# A helical minibinder against a ketopantoate reductase family protein

The binder covers a helical surface on a ketopantoate reductase family protein from Pseudoalteromonas, where nonpolar side chains lie beside small polar and acidic ones.

Target sequence: MQTHFPQCAIHENIQLLRWQKLLVNVAINPISARENVDNGVLRQPFFASEILGLLNEAVWIANQNGVTISLSDALELAYQVMQQTAQNRSSMRQDIHLKRETEIDAICGFICRQAQQKGKQTPFNARLLTQIQKKSA

Starting binder, 86 residues: MKLTKASLSKAFKKLFEAYEKGDFDKIKKLFGKNPDAADKLFEELIEAMRGGDKEDELSEEELRAIAYLFIQVMRELKRLRRRRRR

The two are predicted to dock like this:
């Protein structure tokens, strides 16, 4: 039985939401875990260039995967989440505190692997991947 | 062409001056009527950040300040568009 609801529209919404979550995680989780700080601290100017670099790489990969999102939209979303959860610990920071494996491979590692397949460099995501892997070892 | 300290400093100075005055019409003009102009400047800024601390490149501290300014300007432009649509 075919649905009356277009299947491609459902798939696109799910993919957009998944990529938006990944972009927010890229902007927040590795830096907050490395620095052992609440999410809201990342709004300080000290972190701006790393956030910009991480998101620029991840947004490019998102658009290569059929999602349409601009860097400015991703930045606004990430900073809104930093503000809305300003007193929270990221899940990755909690994983390090509890001596658990983190999701860094599924976040920064995924961005690096996708970029490698397309001949694109992702130095910001690669650096955070390495830094978090060392803290988890 | 990658941004150098000289070329990024010119664009940064104009953007910073407009931002300090709250002249967001001028900021819009600086990135032109081409909707990609701000994104292209961001891409060049990001490429400069990849270069690290070389003699002709911006320091880490300068890059942080410029990146912070660009982020604040981009967020402020989005807020102003929403308010003016009434």
């Amino acid at each position: 039985m075919q649905t009356h609801f277009p299947q491609c529209a459902i798939h696109e919404n799910i993919q957009l939401l998944r990529w938006q979550k990944l972009l927010v995680n890229v902007a927040i989780n590795p830096i907050s875990a490395r620095e052992n700080v609440d999410n809201g601290v990342l709004r300080q100017p000290f972190f701006a260039s790393e956030i910009l670099g991480l998101l620029n790489e991840a947004v490019w990969i998102a658009n290569q995967n059929g999602v349409t999102i601009s860097l400015s939209d991703a930045l606004e979303l990430a900073y809104q989440v930093m503000q809305q959860t300003a007193q929270n610990r990221s899940s990755m920071r909690q994983d390090i505190h509890l001596k658990r494996e983190t999701e860094i491979d599924a976040i920064c590692g995924f961005i690096c692997r996708q970029a490698q397949q397309k001949g694109k460099q992702t130095p910001f995501n690669a650096r955070l991947l390495t830094q978090i892997q060392k803290k988890s070892a | 062409m990658k941004l150098t300290k000289a070329s990024l400093s010119k664009a940064f100075k104009k953007l910073f001056e407009a931002y300090e005055k709250g002249d967001f019409d001028k900021i819009k003009k600086l990135f032109g009527k081409n909707p990609d102009a701000a994104d292209k400047l961001f891409e060049e800024l990001i490429e400069a950040m990849r270069g690290g601390d070389k003699e002709d490149e911006l320091s880490e501290e300068e890059l942080r300040a410029i990146a912070y300014l660009f982020i604040q300007v981009m967020r402020e432009l989005k807020r102003l568009r929403r308010r003016r649509r009434r």

All structures and outcomes here are computed, not measured. At the start, the binder's third helix lies against target residues that include L52, L71, P123 and F124. Its fourth helix runs from target P45, F46 and A48 past Y79 to the acidic D73 and E76. Each round introduces mutations into the parent, the best design so far.

## The two contact helices

Round 1 combines R50H and A67S, and comes out about level with the parent in the prediction. On the third helix, histidine rests against target P123 as arginine does. On the fourth, serine keeps alanine's contacts with target A48 and S49, probably because it adds so little bulk. Neither mutation is kept.

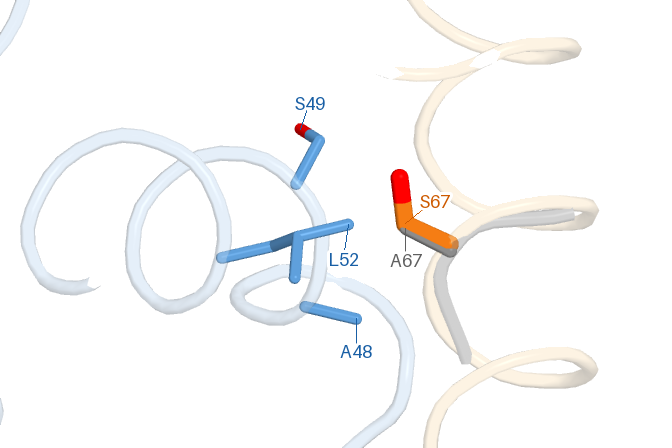
A67S beside target A48, S49 and L52, with the old side chain gray, the new one orange and target residues blue. These views use one predicted model apiece and draw its polar contacts as dashes; the text counts only contacts that most of the models share.

In round 2, F42A and A67M put the design far behind, with no reliable placement on the target. In the parent, F42 covers target L52 and L71, while A67 sits against target A48 and S49. Removing the ring may uncover the leucines, and methionine may crowd a site suited to a small residue. Either could explain the loss.

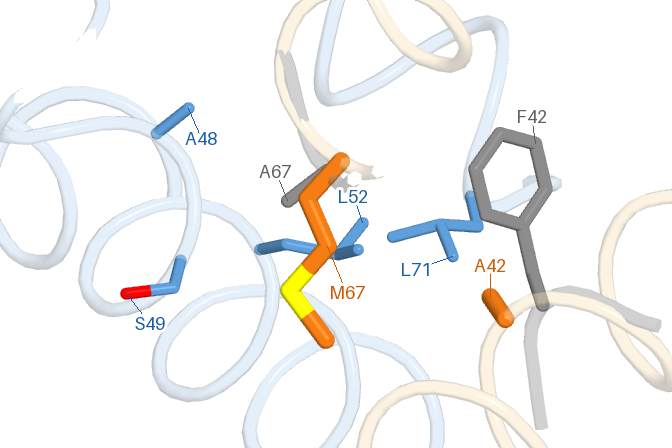
A67M and F42A with target A48, S49, L52 and L71.

Round 3 tries M49Y with R50S and comes out behind. Binder M49, on the third helix, reaches target S49, L52 and F124, whereas tyrosine retains only F124. Serine at 50 merely grazes target P123 and F124. A rigid ring may follow this surface less well than methionine's flexible chain.

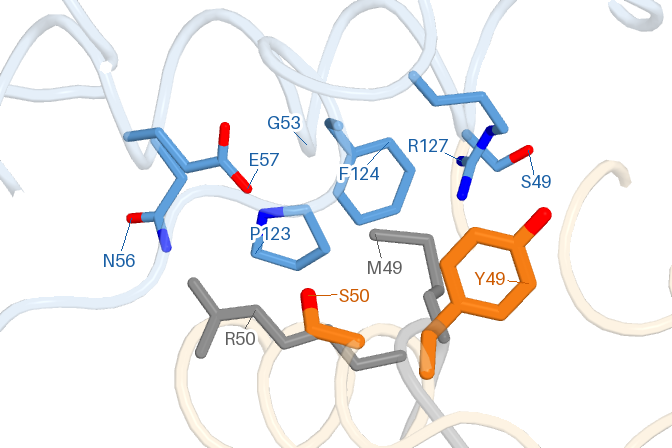
M49Y and R50S near target S49, P123, F124 and R127.

With R50G and K78Y, round 4 leaves the prediction essentially unchanged, and the parent stays. Glycine gives up the contact with target P123. On the fourth helix, tyrosine lies against target S72, D73 and E76 as lysine does, but cannot form its salt bridge to D73. Neither the arginine nor that bridge appears essential.

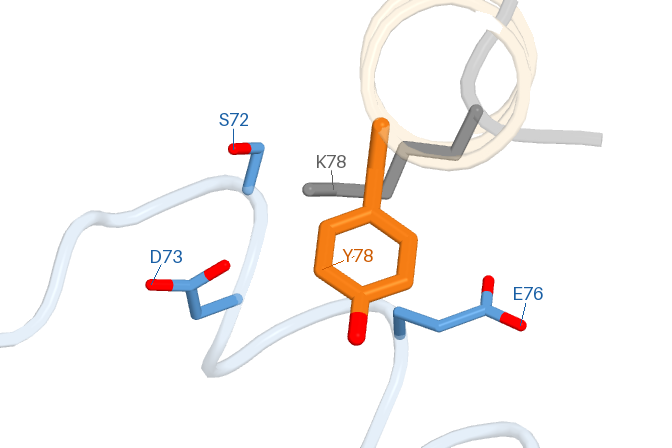
K78Y beside target S72, D73 and E76.

Round 5 pairs L45E with Y68S and falls far behind. The parent's L45 touches target L52 and its Y68 covers target P45 and A48, but the variant has no dependable pose. Placing a carboxylate against leucine is likely costly, as is trading a broad ring for a small polar group.

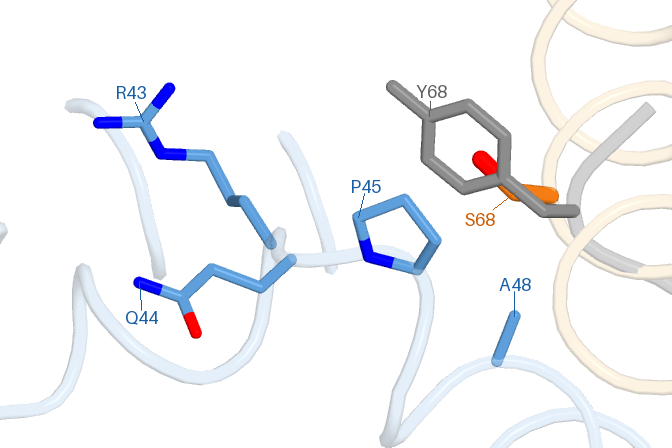
Y68S with target R43, Q44, P45 and A48.

## Around target L52 and F124

Round 6, I46V with M49Y, comes out behind in the prediction. Binder I46 touches target L52 and N56, while the shorter valine only brushes F124. Tyrosine makes just glancing contact with target F124 and R127. Binder F42 also loses target L71, and binder K78 loses target S72, suggesting that the disturbance spreads to both helices.

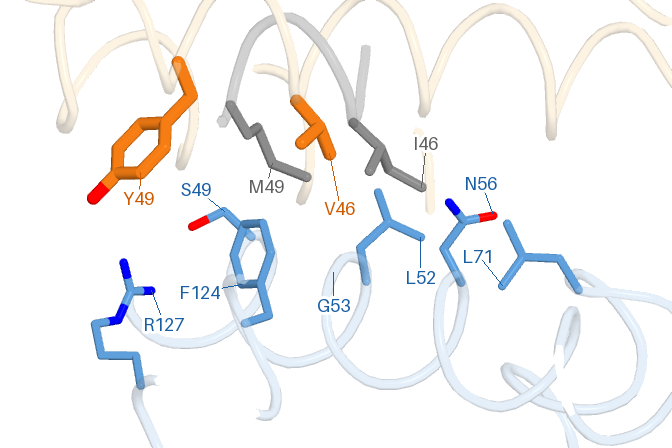
M49Y and I46V among target S49, L52, N56, F124 and R127.

F42M accompanies M49Y in round 7, and the variant trails the parent. Methionine at 42 preserves the contacts with target L52 and L71. Tyrosine at 49 reaches only target F124, and binder I46 loses target L52. M49Y has now fallen behind with three different partners, making it the likely cause, although it is never tested alone.

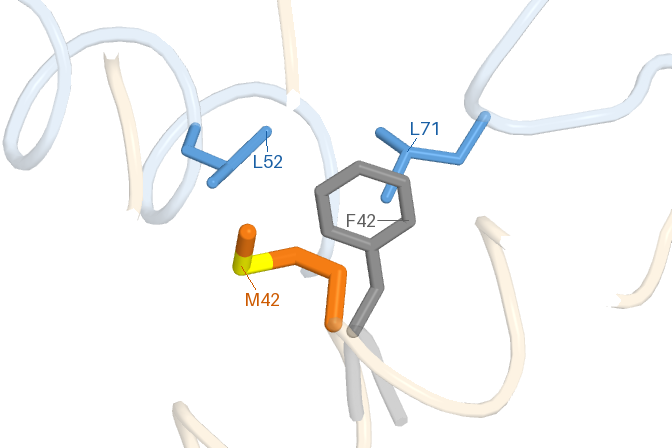
F42M against target L52 and L71.

Round 8 introduces M49Q and R82L and also comes out behind. Glutamine has roughly methionine's length but a polar tip, and it only skims target F124. Binder position 82 has no lasting contact before or after. Binder F70 replaces I46 against target L52, and binder K78 loses target S72. Flexibility alone seems insufficient at 49, where nonpolar character probably matters too.

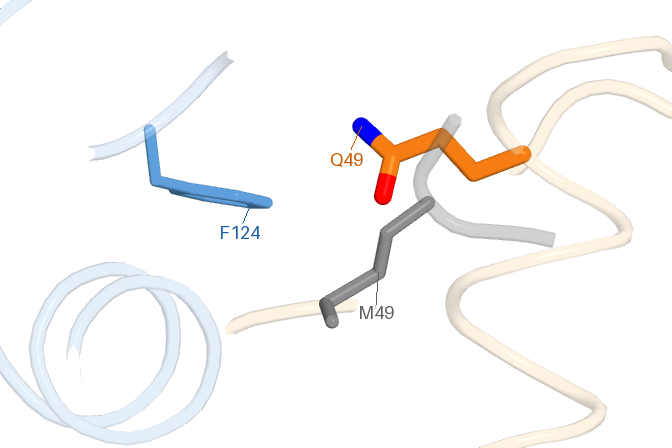
M49Q near target F124, with the old binder laid onto the new pose.

## The fourth helix and its neighbours

In round 9, the prediction places F42M with Y68I far behind the parent. No trustworthy pose remains to compare with the parent's, where F42 meets target L52 and L71 and Y68 meets target P45 and A48. Because methionine at 42 keeps its contacts in round 7, suspicion falls on Y68I. Branched isoleucine is nonpolar, but lacks a flat face to lay against proline.

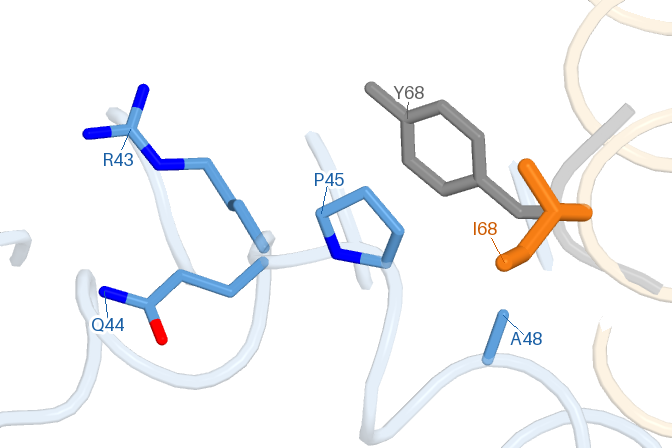
Y68I with target R43, Q44, P45 and A48.

Round 10 joins M49T to K78Y and finishes behind. Tyrosine again keeps the contacts with target S72, D73 and E76 without the salt bridge, a change tolerated in round 4. The likelier cause is threonine, which holds none of methionine's contacts and may be too short. Binder I46 and R50 lose target L52 and P123, while binder L63 and F70 pick up target S49 and L52.

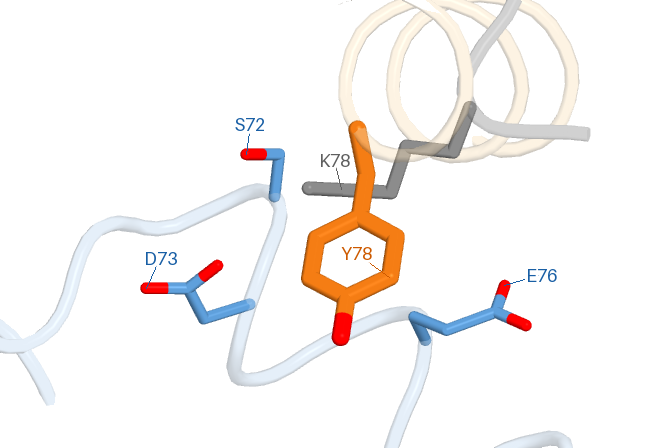
K78Y against target S72, D73 and E76.

Round 11 combines R50L with Y68H and comes out ahead in the prediction. Leucine keeps target P123 and adds F124, a nonpolar pair that plausibly suits it better than arginine. Histidine maintains a flat ring against target P45, though it loses A48 in this model. The two contributions cannot be separated, and both mutations pass into the new parent.

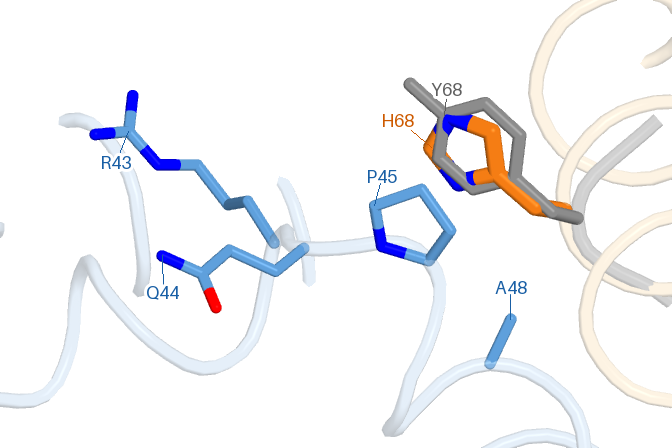
Y68H with target R43, Q44, P45 and A48.

L50W and I71V, in round 12, leave the design far behind this parent and without a reliable pose. The parent's L50 fits against target P123 and F124, and its I71, midway along the fourth helix, touches target A48, L75 and Y79. Tryptophan may be too bulky for the first site, or valine too short to span the second.

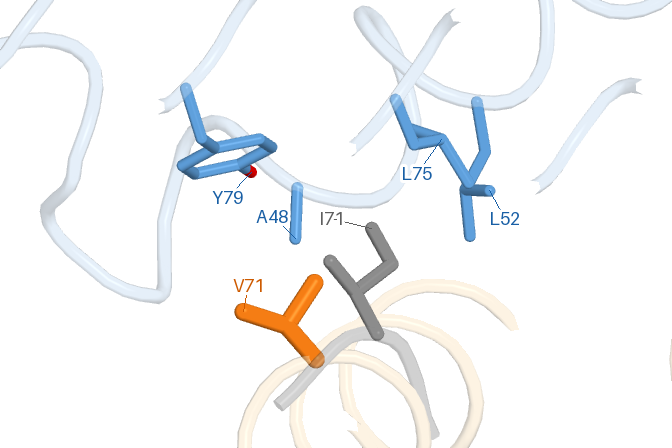
I71V among target A48, L52, L75 and Y79.

Round 13 tests R64M with A67H and lands far behind, again with no convincing placement. In the parent, R64 lies against target F46 and hydrogen-bonds to its backbone, a bond methionine's side chain cannot donate. Histidine at 67, like methionine earlier, may not fit where alanine meets target A48 and S49.

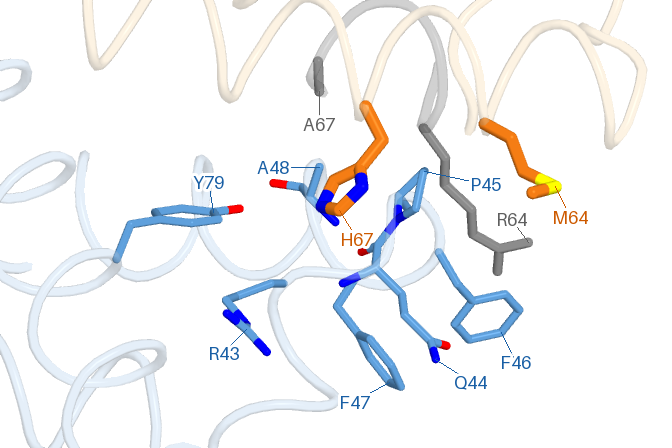
A67H and R64M near target P45, F46 and A48, with the variant laid onto the parent's pose.

## Between target L52 and E76

In round 14, F42A with I71A comes out behind. Alanine at 42 loses target L52 and scarcely reaches L71, while alanine at 71 keeps target Y79 but loses A48 and L75. Binder R64 loses its hydrogen bond, and binder R75 its salt bridge to target E76. New contacts from binder I46 to target G53 and binder F70 to target L52 apparently do not compensate. The contacts do not explain why this pair fares better than the pairs in rounds 2 and 12, though the bulky partners there, A67M and L50W, are suspects.

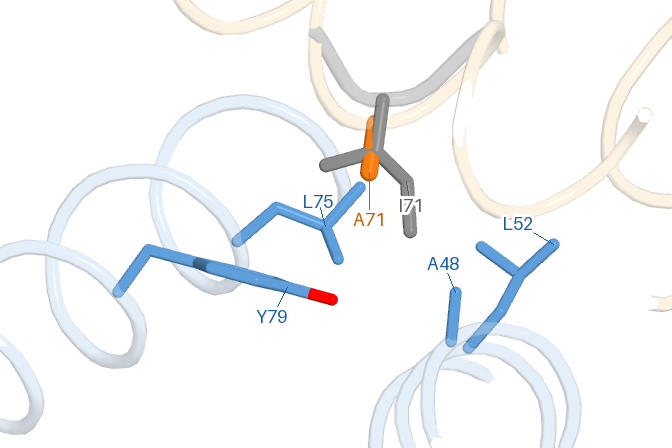
I71A among target A48, L52, L75 and Y79.

Round 15 brings F42L and R75I, and the prediction puts it ahead. Leucine still covers target L52 and L71, so position 42 does not need a ring. Isoleucine trades arginine's salt bridge to target E76 and contact with Y79 for packing against target L75 and E76. Binder K78 now bridges to E76, and binder F70 and I71 gain target L52. Meanwhile binder I46 loses target L52 and N56, and binder M74 loses target L75. The gain may reflect better nonpolar packing overall, and both mutations are carried forward.

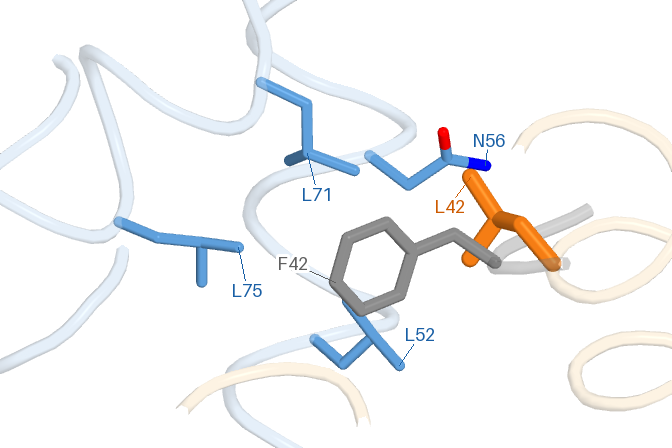
F42L with target L52, N56, L71 and L75.

With H68K and I75K, round 16 drops far behind and yields no dependable pose. In the current parent, H68 touches target P45 and A48, and I75 touches target L75 and E76. Lysine removes the ring at 68 and the branched nonpolar group at 75. Since earlier parents tolerate a positive charge at 75, the lost ring is the more probable cause.

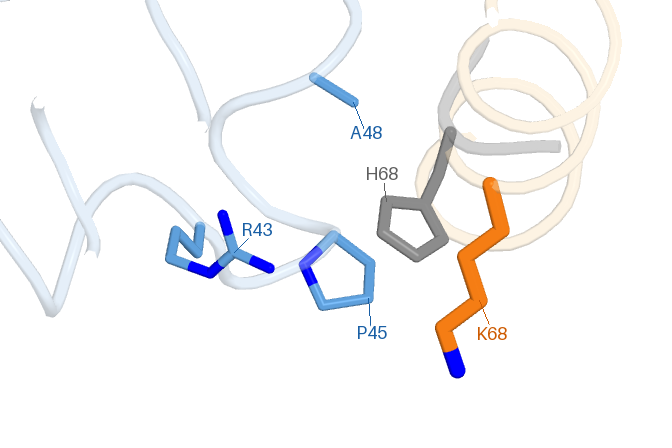
H68K near target R43, P45 and A48, with the variant laid onto the parent's pose.

Round 17, I71K with R79K, comes out far behind in the prediction, its placement uncertain. Binder I71 is surrounded by target A48, L52, L75 and Y79, where burying a charge should be costly. Binder R79 forms a salt bridge with target E76 that lysine could in principle keep, so I71K is the stronger suspect.

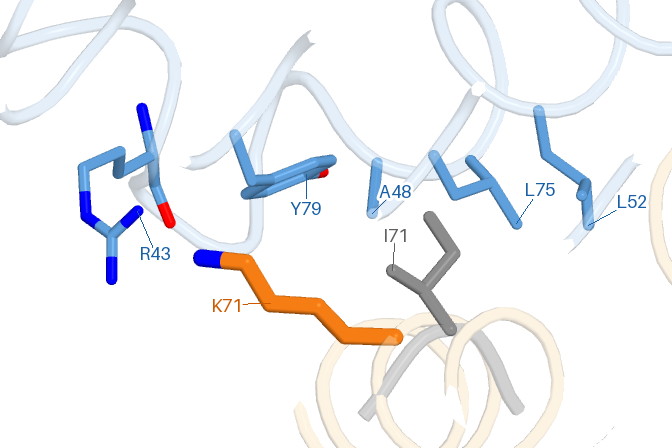
I71K among target A48, L52, L75 and Y79, with the variant laid onto the parent's pose.

## The scaffold adjoining the contact helices

Round 18 pairs K28R with P35N and comes out ahead, so both are kept. Position 28 lies in the binder's second helix and 35 in a loop, and neither holds a steady contact with the target before or after. Binder M74 gains a contact with target L71. An indirect effect on the helices is possible, but the contacts do not explain the result.

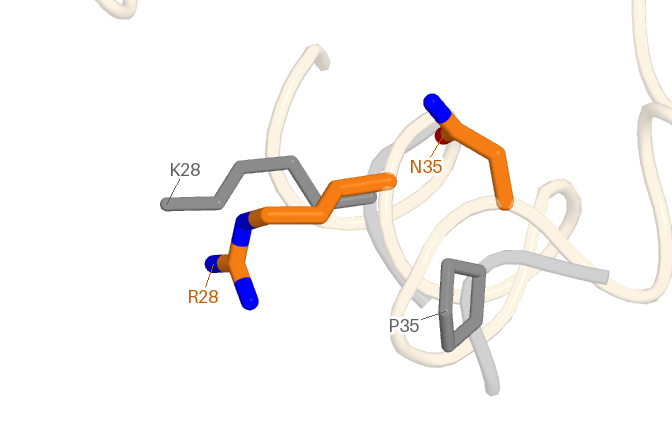
K28R and P35N, with no target residue close enough to be drawn.

## The interface as a whole

The best design carries K28R, P35N, F42L, R50L, Y68H and R75I. It comes out far ahead of the start in the prediction, and its interface is modelled with confidence.

Final sequence: MKLTKASLSKAFKKLFEAYEKGDFDKIRKLFGKNNDAADKLLEELIEAMLGGDKEDELSEEELRAIAHLFIQVMIELKRLRRRRRR

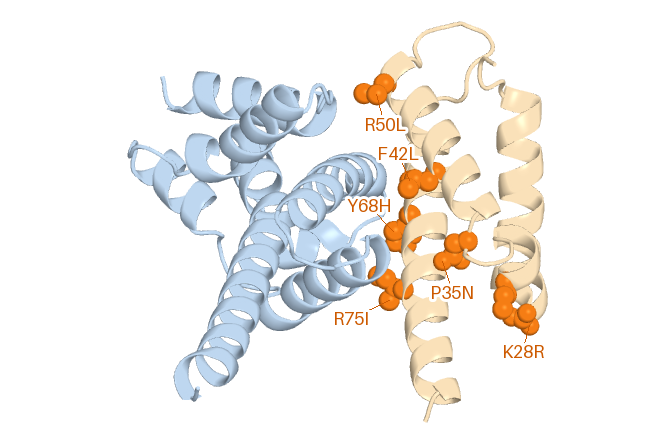
The final complex, with the target pale blue, the binder pale orange and side chains that differ from the start as orange spheres.

Because mutations come in pairs, preferences at single positions are inferences. On the binder's third helix, the predictions favor a substantial nonpolar residue at 42, such as leucine, against target L52 and L71. They favor methionine at 49 against target S49 and F124, and leucine at the more tolerant position 50 against P123 and F124. Binder I46 also ends up against F124.

On the fourth helix, they favor arginine at 64 for the backbone of target F46, a small residue at 67, and a flat ring at 68 over target P45. Isoleucine at 71 spans target A48, L52, L75 and Y79, flanked by the binder's nonpolar F70, M74 and I75. Positive charge suits the acidic edge, where binder K78 pairs with target D73 and binder R79 and R82 with target E76, although the K78 bridge appears dispensable.

The predictions disfavor bulk at binder position 67, loss of the ring at 68, and tyrosine or polar replacements at 49. Designs also fall behind when they carry alanine at 42, tryptophan at 50, a shorter side chain at 71, or a charge at 45 or 71, facing the target's nonpolar centre.